# Nanobody mutations at the surface of a mycobacterial PASTA domain

The target is a PASTA domain-containing protein from Mycolicibacterium.

Target sequence: MCVNAVACSSSEPPAEEPGFVMPSLVGQYWTDAYPELVNEGWSGTLEKLPSSAAGPENSNRIIMQDPPAGTRIDSETVITLRFGA

Starting nanobody, numbered sequentially along the chain: QVQLQESGGGLVQAGGSLRLSCTTSGLDIIYYALSWFRQAPGEEREFVGAILGGPRWTDYADSVKGRFTISRDNAKNTFYLQMNSLKTEDTAVYYCAASKKFGNYDEDSYDYWGQGTQVTVSS

The two are predicted to dock like this:
Amino acid sequence: MCVNAVACSSSEPPAEEPGFVMPSLVGQYWTDAYPELVNEGWSGTLEKLPSSAAGPENSNRIIMQDPPAGTRIDSETVITLRFGA
Amino acid sequence: QVQLQESGGGLVQAGGSLRLSCTTSGLDIIYYALSWFRQAPGEEREFVGAILGGPRWTDYADSVKGRFTISRDNAKNTFYLQMNSLKTEDTAVYYCAASKKFGNYDEDSYDYWGQGTQVTVSS
Repeated sequence: MCVNAVACSSSEPPAEEPGFVMPSLVGQYWTDAYPELVNEGWSGTLEKLPSSAAGPENSNRIIMQDPPAGTRIDSETVITLRFGA
Repeated sequence: QVQLQESGGGLVQAGGSLRLSCTTSGLDIIYYALSWFRQAPGEEREFVGAILGGPRWTDYADSVKGRFTISRDNAKNTFYLQMNSLKTEDTAVYYCAASKKFGNYDEDSYDYWGQGTQVTVSS
């Protein structure tokens, strides 16, 4: 019964989606965050915002990320980071 | 053991060009922030510019923007400083450095340093 051709097409085997879930990077150093992104398949553009004071425990650590953790991203997503000064 | 070694320094007339190289061993530069610093006599060491080994990203001190370019060759574990339109105030010992961190350009944020190469710009 194929009166609903659109519904029939919904039974296609799921294709593996390109991309992955954005990990939580806040609190990490770059050398820990970058391999995690590469291992997930990221090769996109990095944007670095000016660093902001965030206490000595956050010096050189990521203090903000965009996209936020949990966002679906792909290999070419632009990732924006801010670091603690 | 991690080692960084600068080369390519020398004497050049104002308006001229030099290219510095930083050859690294004992690390894979793709995971590091890679930077050039310089120190003129009687002054503190100052940031010149940085490049990431992995993603495409660079930054430069205002005093050198448009004149200096940092590049890298990851297959050779080497990064470079192309200096154009040199001025006498560019005279300094130039150092390459690498950091596991990326946030700050403070000297204390860098884990590995070269021994320096002299650049002298004569008028």

Every structure and outcome here is a computed prediction, and none has been measured.

## The CDR loops and the target's aromatic residues

The first design combines Y31M, F102W and Y105E. In the starting binder, Tyr31 of CDR1 rests against the target's helical Tyr34 and Pro35. In CDR3, Phe102 sits among target Trp30, Leu46, Lys48 and Phe83, while Tyr105 only grazes Lys48. The design ranks far worse than the start, and the binder cannot be placed with confidence. Removing two aromatic rings and enlarging a third may disturb the fit, but no single mutation can be blamed.

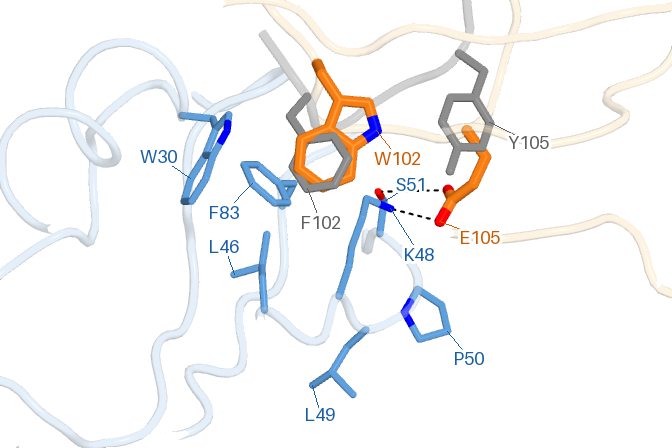
F102W and Y105E near target Trp30, Leu46, Lys48 and Phe83, with old side chains in gray, new ones in orange and target residues in blue. These views use one predicted model apiece and draw its polar contacts as dashes; a bond that most other predictions lack is treated as absent in the text.

P55V replaces a CDR2 proline that lies against target Trp30, Tyr34, Trp42 and Leu46. The ranking is essentially unchanged, and the start remains the running best. Valine keeps the aromatic partners but loses Leu46, and the backbone of binder Gly54 gains a hydrogen bond to target Tyr34. Another compact, nonpolar residue can apparently stand in for proline.

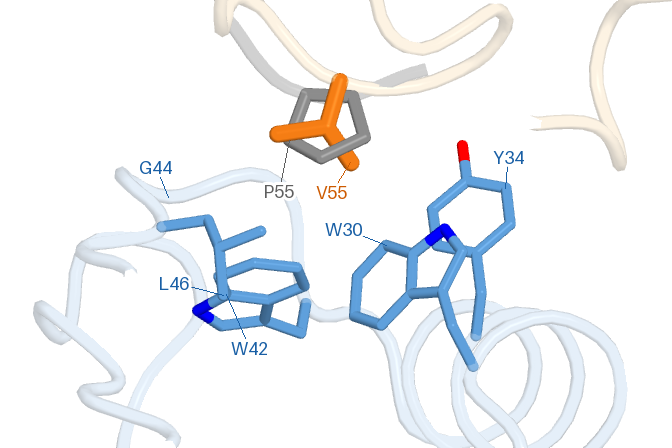
P55V beside target Trp30, Tyr34, Trp42 and Leu46.

The next design carries I30W, F102W and G103M. Binder Ile30 brushes target Tyr34, Phe102 occupies the site between target Trp30 and Lys48, and the backbone of Gly103 hydrogen-bonds to target Lys48, Ser51 and Asn60. It ranks far worse, with no reliable binding geometry. Each mutation adds bulk, so crowding is plausible, although their effects cannot be separated.

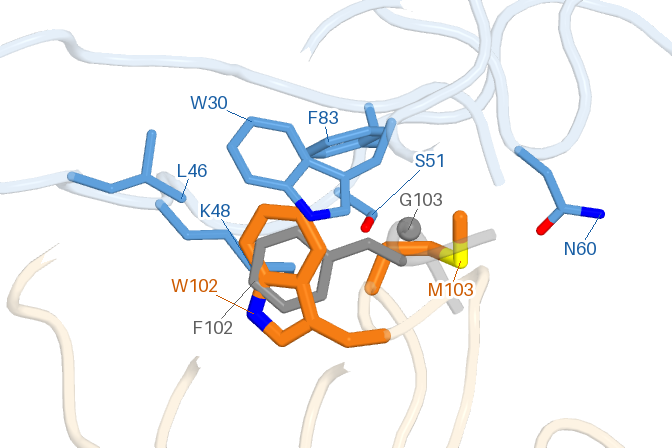
F102W and G103M with target Trp30, Lys48, Ser51, Asn60 and Phe83.

N104S shortens a CDR3 asparagine that hydrogen-bonds to target Asn60 through both backbone and side chain, and also lies against Asn60 and Ala85. This mutation is expected to hurt. Serine preserves the hydrogen bonding but loses the close packing, which suggests that the amide matters for the space it fills as well as for its polarity.

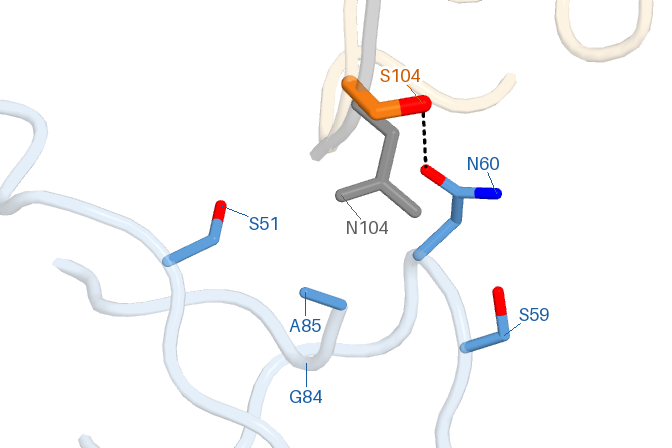
N104S near target Ser51, Asn60 and Ala85.

## The target's strand edge and Lys48

A33L, W57F and K101L are introduced together. Binder Ala33 has no persistent contact with the target, Trp57 in CDR2 leans on target Lys48, and Lys101 in CDR3 lies along target Tyr29 and Asn60. The design ranks far better and becomes the running best.

Leu33 still makes no lasting contact, Leu101 keeps the lysine's partners, and Phe57 reaches target Leu46 as well as Lys48. Next to it, binder Arg56 now pairs backbone to backbone with target Gly44, rests against it and hydrogen-bonds to Thr45. In exchange, binder Pro55 leaves target Leu46, and Lys100 loses part of its hold on target Thr31. The smaller ring may let CDR2 settle along the target strand, and leucine may suit the Tyr29 ring, but the gain can only be credited to the set.

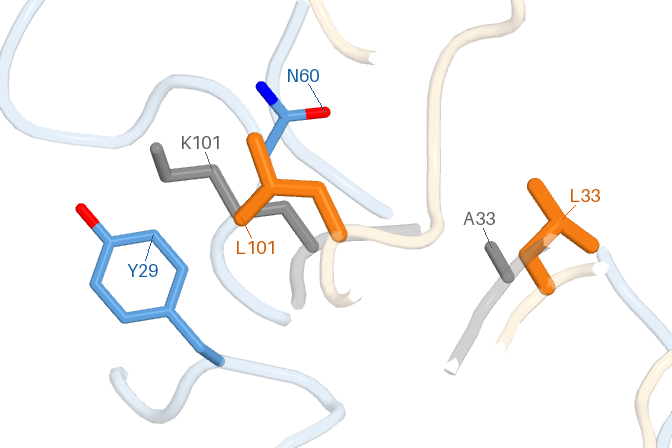
K101L and A33L, with target Tyr29 and Asn60.

On this background, F102L trims the binder side chain lodged among target Trp30, Leu46, Lys48 and Phe83. It ranks better, so Leu102 is carried forward. Leucine gives up Leu46 but retains the others. Nearby, binder Asn104 gains a backbone hydrogen bond to target Asn60, while Gly103 loses its bond to Ser51. The site evidently does not need an aromatic ring, and a smaller hydrophobic group may let the loop seat more comfortably.

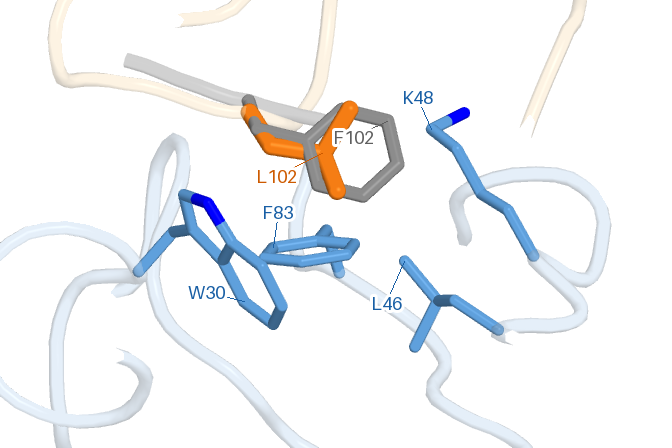
F102L among target Trp30, Leu46, Lys48 and Phe83.

Another design joins I30A, G103D and D106K. Binder Ile30 and Asp106 make only glancing contact with target Tyr34 and Asn60, respectively, whereas the Gly103 backbone bonds to target Lys48. Together the mutations are expected to hurt greatly. Asp103 keeps the backbone bond and Ala30 still skims Tyr34, but Lys106 has no lasting partner. Binder Leu101 loses target Tyr29, and Asn104 loses its bond to Ser51 and its backbone bond to Asn60, although Lys100 regains contact with Thr31. Replacing the glycine or reversing the charge could each have distorted CDR3.

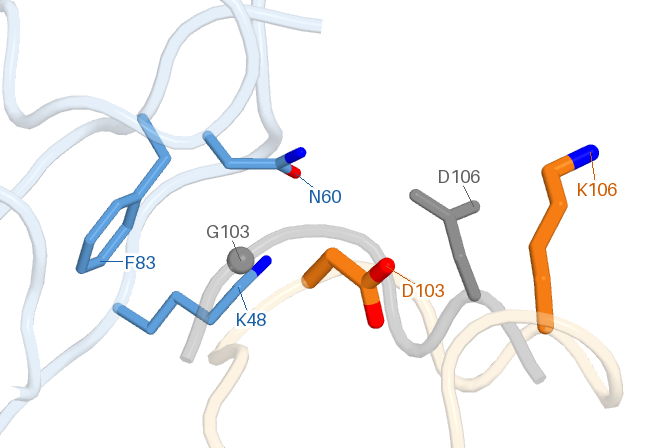
G103D and D106K with target Lys48, Asn60 and Phe83.

Y105R exchanges the binder tyrosine at the fringe of target Lys48 for a positive side chain. The result ranks far worse than the running best. Arg105 finds no stable partner, and the losses spread: binder Phe57 and Gly103 both release target Lys48, and Leu101 leaves Tyr29, while Leu52 picks up Leu46. Despite its slight contact, the tyrosine may support the loop arrangement around Lys48, where another positive charge could also be unwelcome.

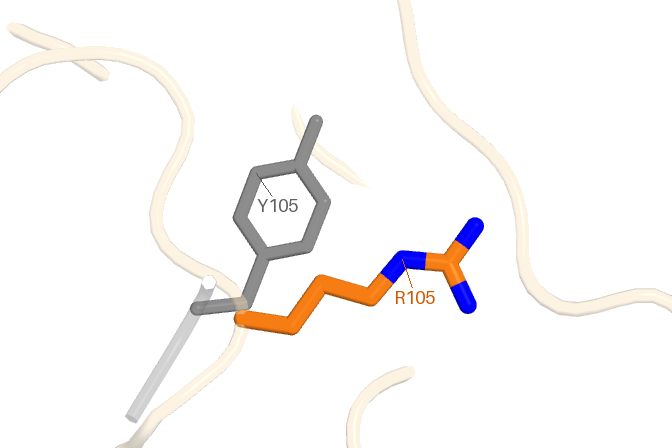
Y105R, with the old binder superimposed on the new pose and no target residue near enough to be drawn.

## The target helix and the rim of the interface

Y31N puts a small amide in place of the binder ring that covers target Tyr34 and Pro35. It is expected to hurt. Asn31 makes no sustained contact, and a regained hydrogen bond from the binder's Gly103 backbone to target Ser51 does not compensate. This stretch of helix probably favors a broad, flat side chain that can reach across it.

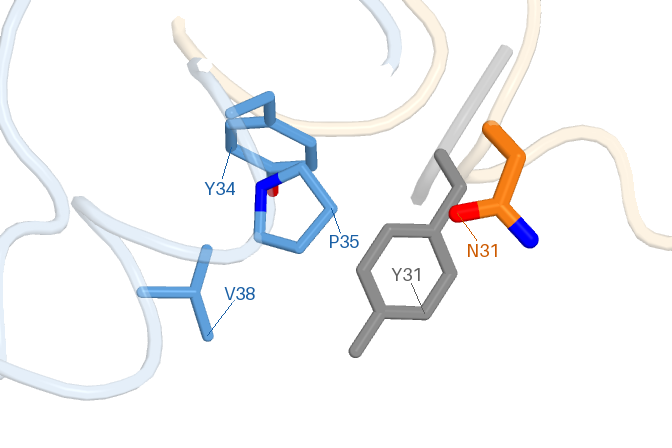
Y31N facing target Tyr34, Pro35 and Val38.

Y31S, L52Y and L102I alter the same tyrosine, the CDR2 leucine that rests on target Trp30, and the CDR3 leucine between target Trp30, Lys48 and Phe83. The combination ranks far worse. Binder Ser31 merely grazes target Thr31, and Ile102 loses Lys48. Tyr52 hydrogen-bonds to target Trp30 and lies against both Trp30 and Tyr34. Losing the ring at position 31 probably contributes, given Y31N, but the effects of the other mutations remain unresolved.

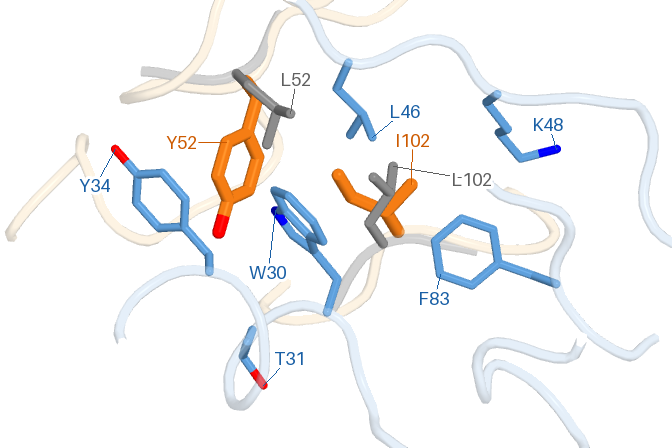
L102I and L52Y with target Trp30, Tyr34, Lys48 and Phe83.

S109N lengthens a CDR3 serine that bonded to target Asn60 at the start but has no regular partner in the running best. It makes no appreciable difference and is not kept. Asn109 does bond to Asn60, and binder Gly103 recovers target Ser51, but Asn104 loses its bonds to Ser51 and the Gly84 backbone. The polar contacts seem to be redistributed without net benefit.

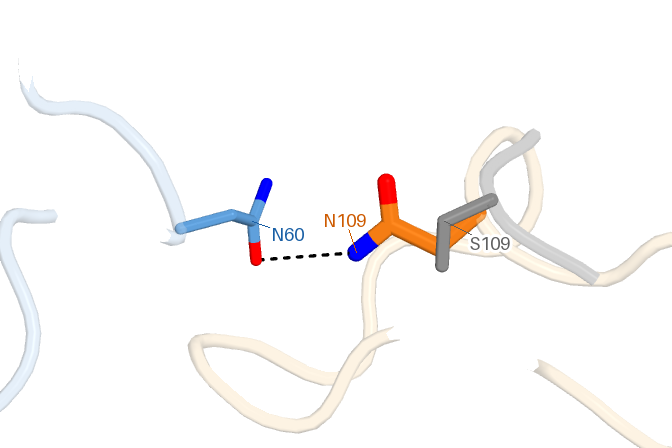
S109N next to target Asn60.

A further design brings together Y31L, P55M and G103E. These replace the binder's tyrosine over target Tyr34 and Pro35, its proline against target Trp30, Tyr34 and Trp42, and the glycine whose backbone bonds to target Lys48. It ranks far worse, and no dependable complex emerges. The lost ring or the long side chains at two compact positions could be responsible.

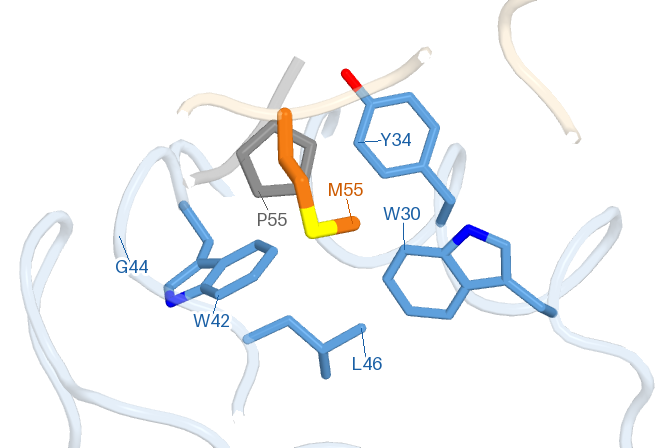
P55M with target Trp30, Tyr34, Trp42 and Leu46.

With I30R, the binder isoleucine at the edge of target Tyr34 becomes long and charged. The design ranks about level with the running best, which is retained. Arginine touches Tyr34 just as lightly, so this position probably contributes little to the interface.

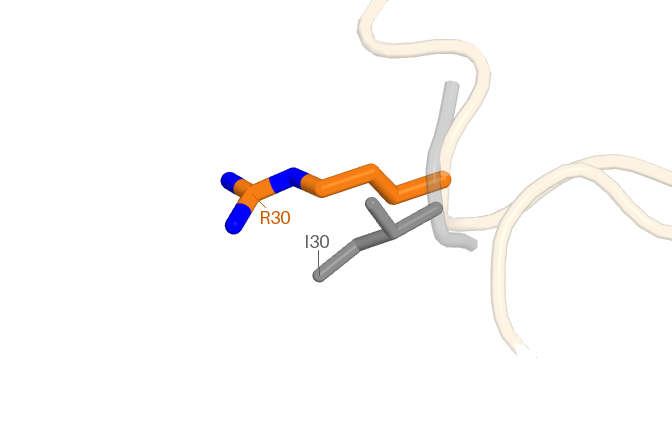
I30R, with no target residue close enough to appear.

G54R, P55Y and N104S follow as a set. Binder Gly54 skims target Tyr34, Pro55 nestles against the target's aromatic cluster, and Asn104 bonds to target Ser51, Asn60 and the Gly84 backbone. The set is expected to hurt severely, and the binder's placement becomes uncertain. N104S was already unfavorable alone, and large adjacent side chains may additionally crowd the CDR2 turn.

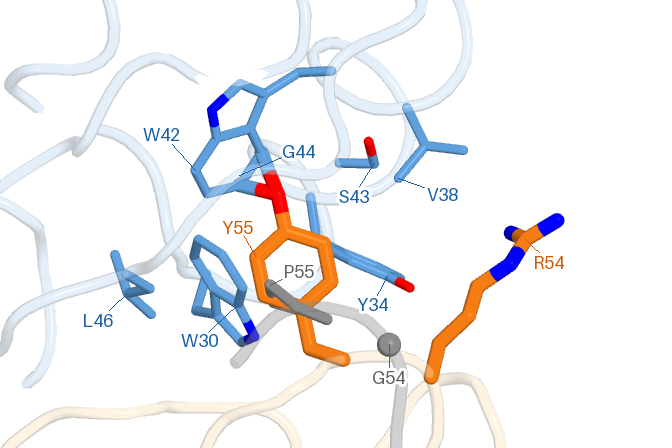
P55Y and G54R near target Trp30, Tyr34, Val38 and Trp42.

## Between target Trp30 and Lys48

F57N removes the CDR2 ring that lies over target Leu46 and Lys48. This design ranks far worse. Asn57 hydrogen-bonds to the backbone of target Gly44 and Leu46 and contacts Thr45 and Leu46, but the whole binder shifts. Its Tyr31 loses target Tyr34, and Pro55 loses both Trp30 and Tyr34, despite new contacts from binder Ile30, Leu52 and Gly54. The ring likely holds CDR2 in register by covering nonpolar surface, a role that added hydrogen bonds do not fill.

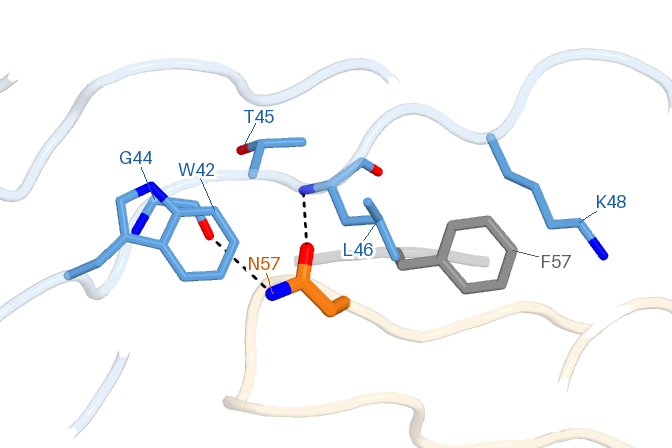
F57N along target Gly44, Thr45, Leu46 and Lys48.

L52E places an acid where the binder's leucine rests against target Trp30. The mutation is expected to help, and the design becomes the running best. Glu52 maintains that packing and adds a hydrogen bond to Trp30, presumably by accepting the indole NH. Binder Lys100 recovers its backbone pairing with target Thr31, while Pro55 loses Trp30. Glutamate seems to suit tryptophan's mixed character, offering carbon atoms to the ring and an oxygen to its polar edge. Tyr52 also bonded to Trp30, but its accompanying mutations prevent a fair comparison.

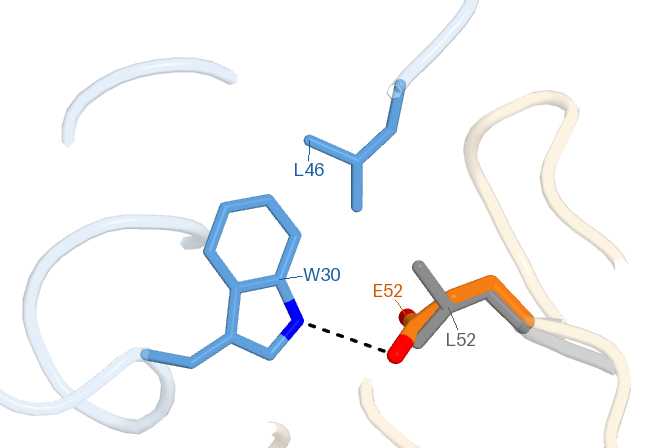
L52E beside target Trp30 and Leu46.

L102K introduces a charge at the binder position enclosed by target Trp30, Lys48 and Phe83. It ranks far worse. Lys102 still touches the aromatic residues but loses target Lys48, as does the backbone of binder Gly103. Glu52 gives up its packing against Trp30 for contact with Leu46 and a salt bridge to Lys48, and Lys100 again loses its backbone pairing with Thr31. A positive group is probably costly in a nonpolar site bordered by a lysine.

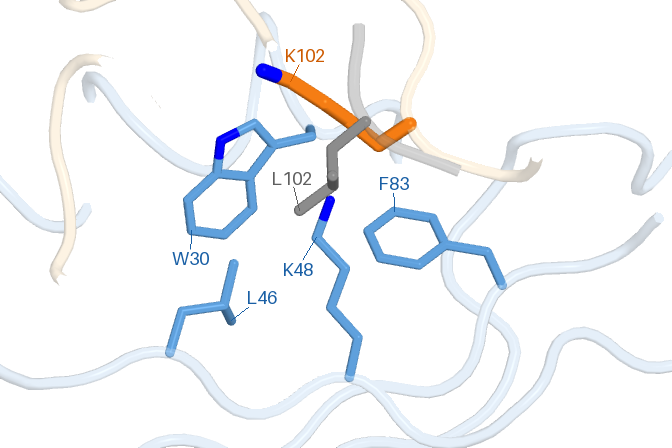
L102K among target Trp30, Leu46, Lys48 and Phe83.

Y105W enlarges the binder tyrosine, which in the running best lies firmly against target Lys48. The mutation is expected to hurt badly, and it yields no trustworthy pose. The contacts cannot explain why, but alongside Y105R the result suggests that the position needs tyrosine's particular size and shape, and that aromatic character alone is insufficient.

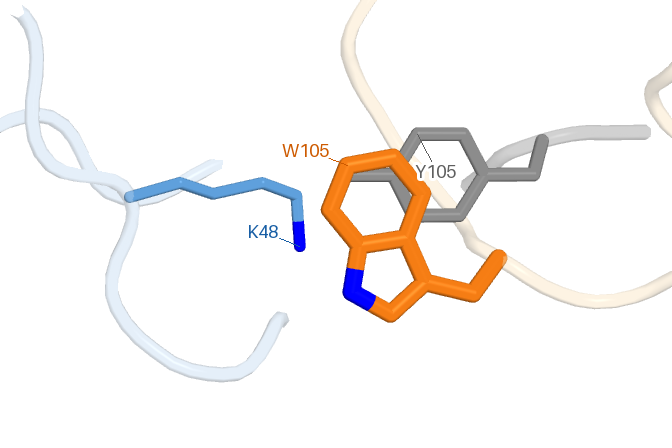
Y105W beside target Lys48.

## What the target wants from a binder

The best design overall carries A33L, L52E, W57F, K101L and F102L. It ranks far better than the start, and its interface is predicted with confidence.

Final nanobody sequence: QVQLQESGGGLVQAGGSLRLSCTTSGLDIIYYLLSWFRQAPGEEREFVGAIEGGPRFTDYADSVKGRFTISRDNAKNTFYLQMNSLKTEDTAVYYCAASKLLGNYDEDSYDYWGQGTQVTVSS

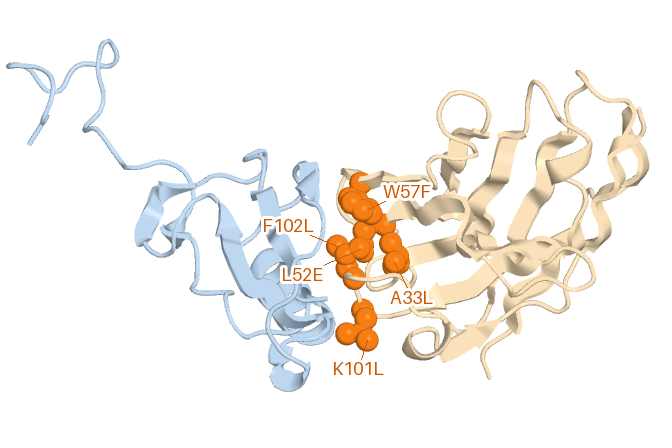
The whole final complex, with the target in pale blue, the binder in pale orange and side chains that differ from the start as orange spheres.

The predictions favor moderately sized nonpolar side chains around target Trp30, Leu46, Lys48 and Phe83. Binder position 102 does best with leucine, position 57 with phenylalanine, and position 105 with tyrosine. Binder Tyr31 should keep covering target Tyr34 and Pro35, with a compact proline or valine at 55 against Tyr34 and Trp42. Leu101 meets target Tyr29, although its benefit, like those of Leu33 and the change from tryptophan to Phe57, is known only in combination.

Polar groups are favored where they accompany packing or backbone pairing. Binder Glu52 engages target Trp30, and Lys100 pairs with Thr31. Binder Arg56 runs along target Gly44 to Leu46 and forms a salt bridge with Glu76. The Gly103 backbone holds target Lys48, and Asn104 links target Ser51, Asn60 and Gly84.

The predictions argue against positive charge at binder positions 102 and 105, tryptophan at 105, small polar residues at 31 or 57, and serine at 104. Larger residues at 54, 55 and 103, and tryptophan at 102, appear only in poorly ranked combinations, so they are suspect without being individually excluded. Positions 30 and 109 tolerate arginine and asparagine, respectively, with no predicted gain.